Substitutions in a nanobody against UPF0235 protein KDI74_02365

The target is UPF0235 protein KDI74_02365 from Gammaproteobacteria, or possibly one domain of it: MRDEATSWYRWEQQDLLLYLRIQPRASQDEFVAPHGDHYKVRITAPPVDGKGNAHLLRFLAKSFGVSPGRVSLISGANGRNKGVRIQDPKRMPVPMPRT

The starting nanobody, numbered sequentially along its chain: QVQLVESGGGLVQAGGSLRLSCAASGRNFSRYAFGWFRQAPGKERDIVAAISDDDGTTYYADSVKGRFTISRDNAKNTVYLQMNSLKPEDTAVYYCNAQRIDSETSKNYESWGQGTQVTVSS

Every structure here is computed, and every effect reported comes from a model's assessment of the predicted interface, not from measurement.

What does D54N, in the binder's CDR2, do to the starting design? Predicted binding is essentially unchanged. D54 forms a salt bridge with target R91, whereas the neutral asparagine finds no stable partner, and binder D53 also loses its hydrogen bond to the backbone of target M92. The salt bridge appears dispensable. The starting design remains the parent, the best design so far, on which the next candidate is built.

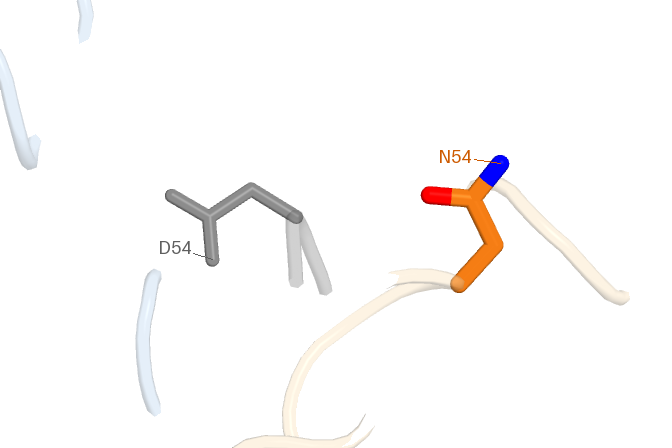
D54N with the old binder overlaid on the new pose, the old side chain gray and the new one orange; target residues, blue in close-ups, are too distant to appear here. The close-ups each come from a single predicted structure, whose polar contacts are dashed; the text follows the consensus of the predictions, so the two can differ.

How does the CDR3 substitution E110P fare? It is predicted to impair binding greatly. E110 lies against target P97 and R98 and hydrogen-bonds to the R98 backbone, while the proline candidate cannot be placed reliably on the target. Proline has no side-chain hydrogen-bonding group and constrains the backbone, and either could be responsible.

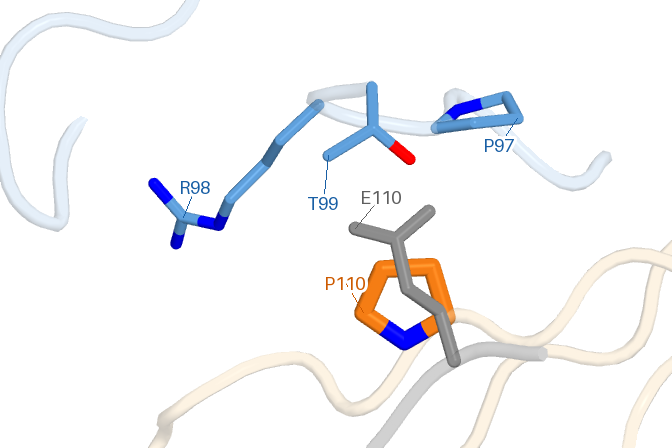
E110P overlaid on the parent's pose, with target P97, R98 and T99.

What happens with A50I in CDR2? Predicted binding is sharply reduced. The small methyl group of A50 rests against target V94, and with isoleucine the model finds no convincing arrangement. A larger hydrophobic group might seem a good partner for valine, but there is probably too little room for it.

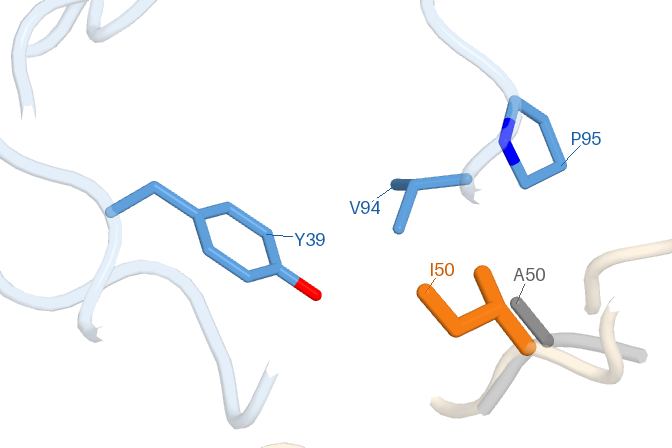
A50I beside target Y39, V94 and P95.

What is the effect of Q99M in CDR3? This candidate is predicted to impair binding. Binder Q99 touches target M92 and hydrogen-bonds to the backbone of M96. Methionine has a similar reach but no amide, and the modelled complex becomes uncertain, suggesting that the polar tip matters.

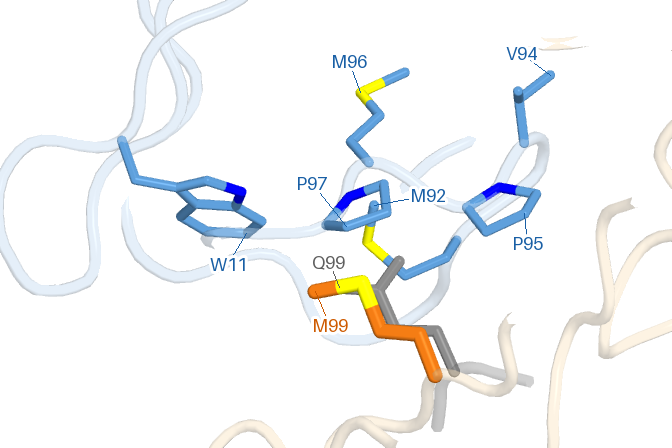
Q99M among target W11, M92 and V94 to P97.

How does the design respond to G35P in CDR1? Predicted binding is greatly reduced. G35 only grazes target P95, and the proline version yields no dependable pose. The rigid ring may crowd that spot or distort the binder's own strand.

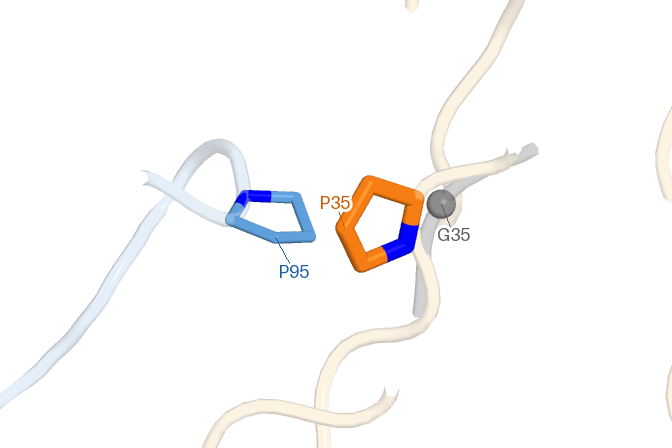
G35P overlaid on the parent's pose, near target P95.

What follows from A50S in CDR2? It is predicted to improve binding substantially. Serine keeps alanine's contact with target V94, so the contacts alone do not explain the gain. One possibility is that a hydroxyl, adding little bulk, suits the nearby target backbone. This candidate becomes the parent.

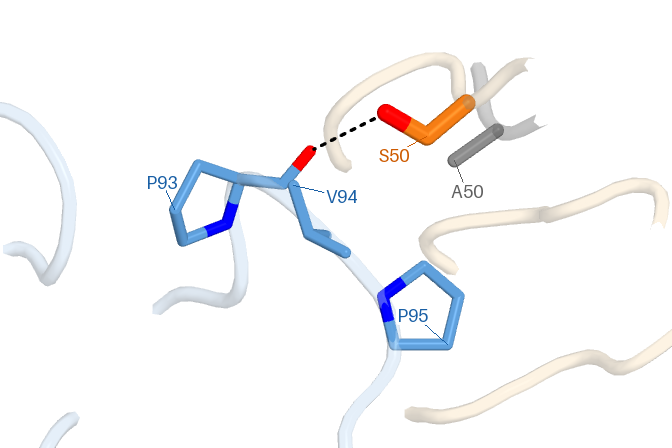
A50S beside target P93, V94 and P95.

With S50 in place, what does E110D do in CDR3? Predicted binding is improved. In this parent, E110 touches target P97 and R98 and hydrogen-bonds to T99 and the R98 backbone. Aspartate preserves those bonds while lying against P97 and T99. Binder W112 gains a hydrogen bond to the target's T99 backbone, though the backbone of binder S103 loses one to target K90. The shorter acid may hold the target's tail more snugly. The new parent carries A50S+E110D.

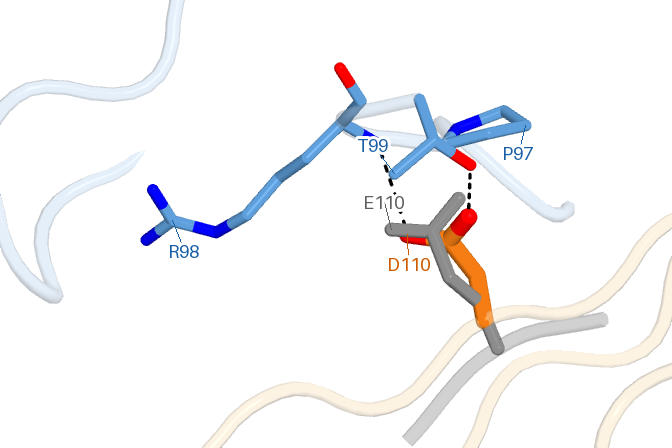
E110D with target P97, R98 and T99.

How does Q99L in CDR3 compare with that parent? The candidate is predicted to impair binding severely. Binder Q99 now nestles against target M92, P95 and M96, still bonded to the M96 backbone. With leucine, no trustworthy complex emerges. As with methionine, a nonpolar side chain seems unable to stand in for the amide, despite the hydrophobic surroundings.

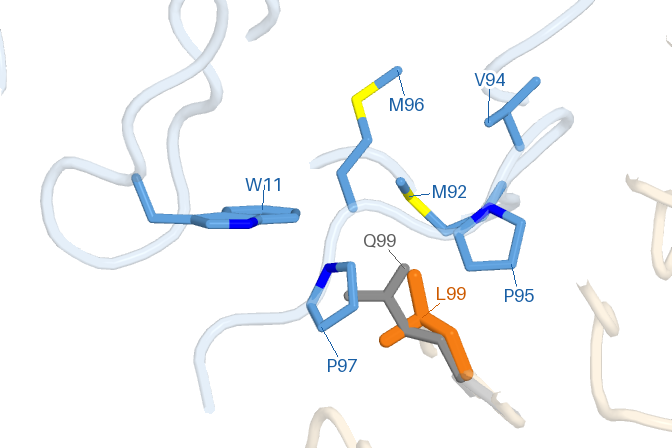
Q99L overlaid on the parent's pose, among target W11, M92 and V94 to P97.

What comes of S52R in CDR2? Predicted binding is reduced. S52 sits against target P93, and arginine keeps that contact while reaching S63 in a target helix. However, binder D53 and W112 lose their hydrogen bonds to the backbones of target M92 and T99, respectively. Accommodating the long side chain may shift the binder enough to outweigh the added contact.

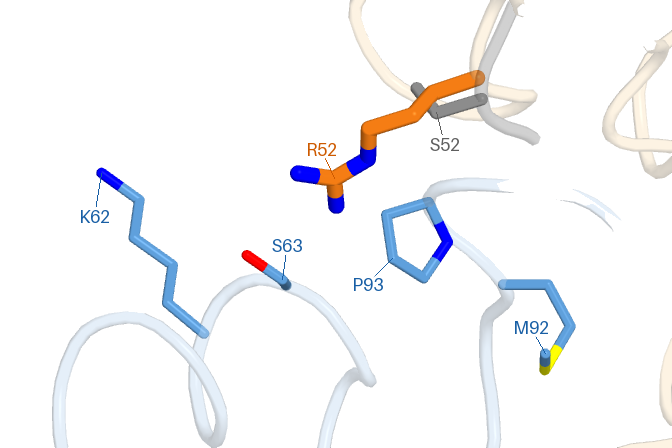
S52R near target K62, S63, M92 and P93.

What is the result of S50R, also in CDR2? It is predicted to impair binding greatly. Serine fits against target V94, but arginine leaves the binder's placement unresolved. Together with the isoleucine result, this points to a size limit at position 50, whether the side chain is nonpolar or charged.

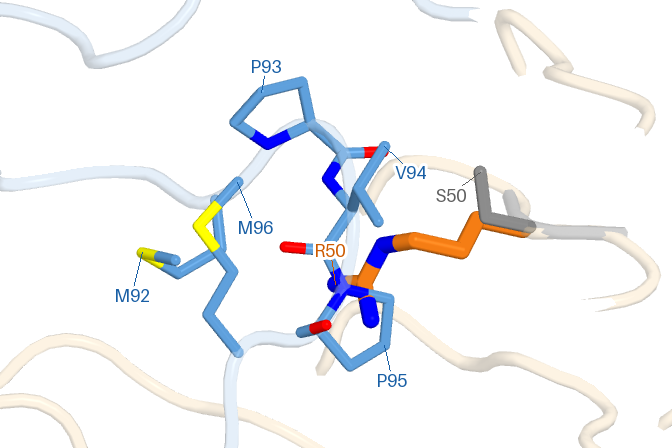
S50R overlaid on the parent's pose, beside target M92 to M96.

How does Q99V in CDR3 turn out? Predicted binding is strongly reduced, and the model cannot settle on a complex. Valine is short and branched, so it probably cannot follow glutamine's path along target M92, P95 and M96. It also has no side-chain group able to bond to the M96 backbone.

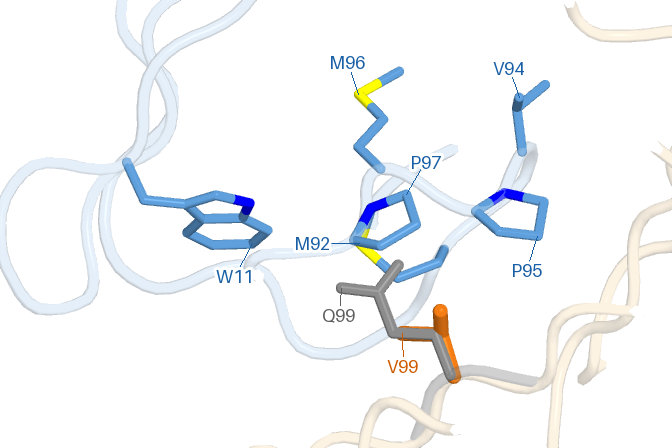
Q99V overlaid on the parent's pose, among target W11, M92 and V94 to P97.

What does Y59K do in CDR2? This substitution is predicted to impair binding by a large margin. Binder Y59 lies against target E30, F31 and P93. Lysine still touches F31, bonds to its backbone and forms a salt bridge with E30, but it leaves P93. Elsewhere, some contacts appear, while binder A33 parts from target M92, D53 from R91, and D62 from its salt bridge with R42. The new polar bonds apparently cannot replace the ring's broad surface.

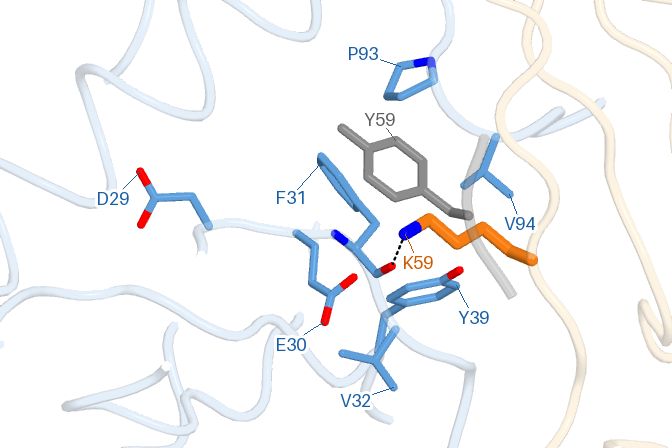
Y59K near target E30, F31, P93 and V94.

What about G35A in CDR1? Predicted binding is reduced. The added methyl turns glycine's glancing contact with target P95 into a fuller one, and binder I47 picks up target A33. These gains do not account for the outcome. The site may be too tight even for a methyl, or the binder may need glycine's backbone freedom.

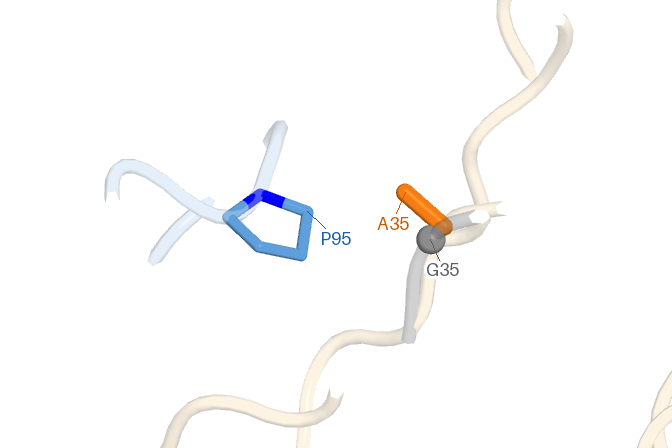
G35A next to target P95.

How does G35Y fare at the same position? It is predicted to impair binding heavily. Where glycine just brushes target P95, tyrosine introduces a large ring, and no credible pose results. Since proline and alanine also do worse than glycine, the simplest inference is that this position is best without a side chain.

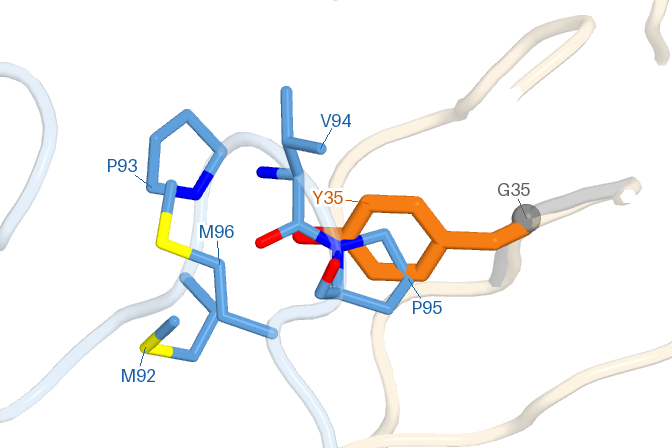
G35Y overlaid on the parent's pose, beside target M92 to M96.

What is the outcome of Q99A in CDR3? Predicted binding is greatly reduced. Alanine still touches target M92 and P95, and binder I47 gains contact with P95, but the contact and backbone hydrogen bond with M96 disappear. Methionine, leucine, valine and alanine differ in shape yet all lack the amide, which makes that bond a likely reason to keep glutamine.

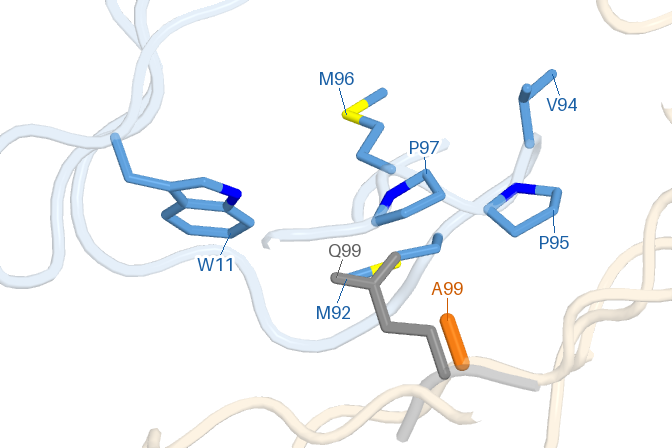
Q99A among target W11, M92 and V94 to P97.

What does D53T bring to CDR2? It is predicted to improve binding. Like aspartate, threonine touches target R91 and bonds to the M92 backbone, and it adds a main-chain to main-chain hydrogen bond with M92. Binder S50 now bonds to the backbone of target P93, and binder I101 reaches target W11. Closer backbone pairing plausibly outweighs the loss of the salt bridge between binder D54 and target R91, which already looked dispensable. The parent becomes A50S+D53T+E110D.

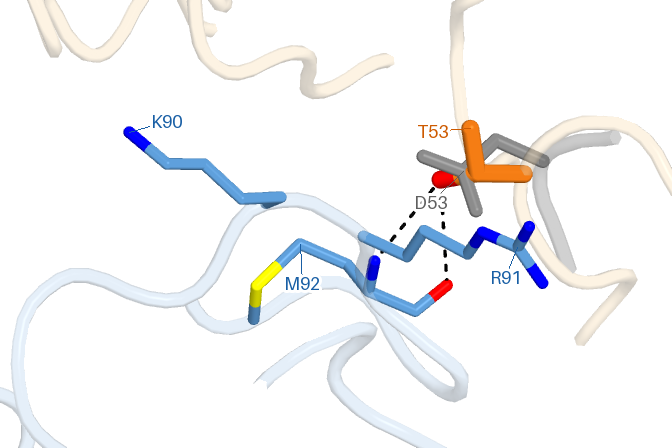
D53T with target K90, R91 and M92.

On this parent, what is the effect of Y59A in CDR2? Predicted binding is sharply reduced. Tyrosine spans target E30, F31 and P93, whereas alanine only skims F31. Binder S50 loses its bond to the target's P93 backbone, and binder T53 loses both its R91 contact and its main-chain pairing with M92. The ring thus seems to steady neighboring contacts as well as making its own.

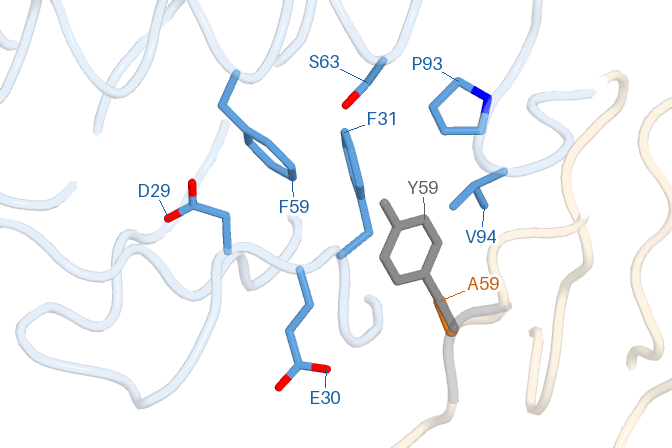
Y59A near target E30, F31, P93 and V94.

How does Y59R compare with the same parent? It is predicted to impair binding substantially. Arginine gives up tyrosine's contact with target E30 but touches F31, P93 and V94, bonding to the backbones of F31 and P93. Binder N108 gains target W11, yet binder A33 leaves target M92, and S50 trades its V94 contact and P93 bond for contact with P95. As with lysine, a flexible cation seems to rearrange an interface that the flat ring supports.

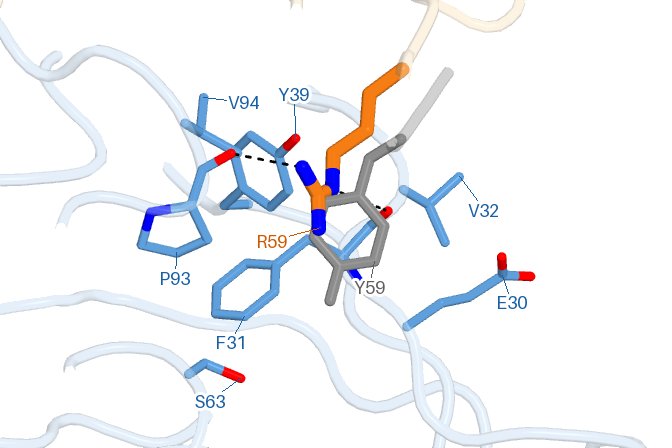
Y59R near target E30, F31, P93 and V94.

What happens with N97D in CDR3? Predicted binding is greatly reduced. Binder N97 rests against target P97, and with aspartate the docking becomes unreliable. The two side chains are nearly the same size, so the likely cost is a negative charge against a nonpolar ring, or the loss of the amide's hydrogen-bond donor.

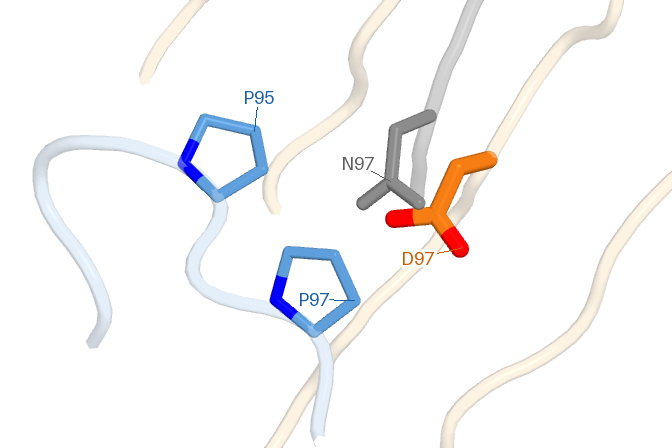
N97D beside target P95 and P97.

The best design overall is A50S+D53T+E110D, with a confidently modelled interface and predicted binding much improved over the start: QVQLVESGGGLVQAGGSLRLSCAASGRNFSRYAFGWFRQAPGKERDIVASISTDDGTTYYADSVKGRFTISRDNAKNTVYLQMNSLKPEDTAVYYCNAQRIDSETSKNYDSWGQGTQVTVSS

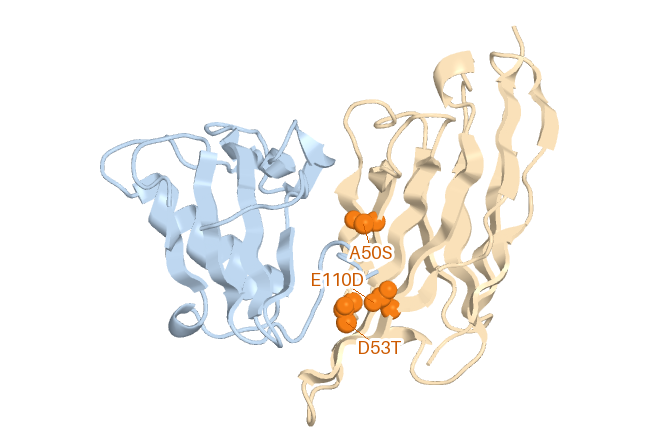
The final complex, with the target pale blue, the binder pale orange and the substituted side chains as orange spheres.

The predictions favor a binder that follows the target's proline-rich tail, from R91 to T99, and hydrogen-bonds to its backbone. Threonine at binder position 53 pairs with target M92, serine at 50 with P93, glutamine at 99 with M96, and aspartate at 110 with R98. Binder Y59 provides an aromatic surface across target E30, F31 and P93. Close to the tail's prolines, glycine is preferred at binder position 35, a small serine at 52 and a neutral asparagine at 97.

Other binder residues contribute modelled contacts but are untested. A33, F37, I47, I101 and W112 supply nonpolar surface, S106 hydrogen-bonds to target D88 and K90, D62 forms salt bridges with target K40 and R42, and K65 forms one with target E30.

The predictions argue against bulk at binder positions 35, 50 and 52, nonpolar replacements at 99, an acid at 97, proline at 110, and exchanging the ring at 59 for alanine or a positive charge. Salt bridges are a poor guide here, since the one at binder position 54 can go and a new one at 59 does not make up for the tyrosine. What this target appears to reward is a close fit, with neutral or short polar side chains placed to meet its backbone.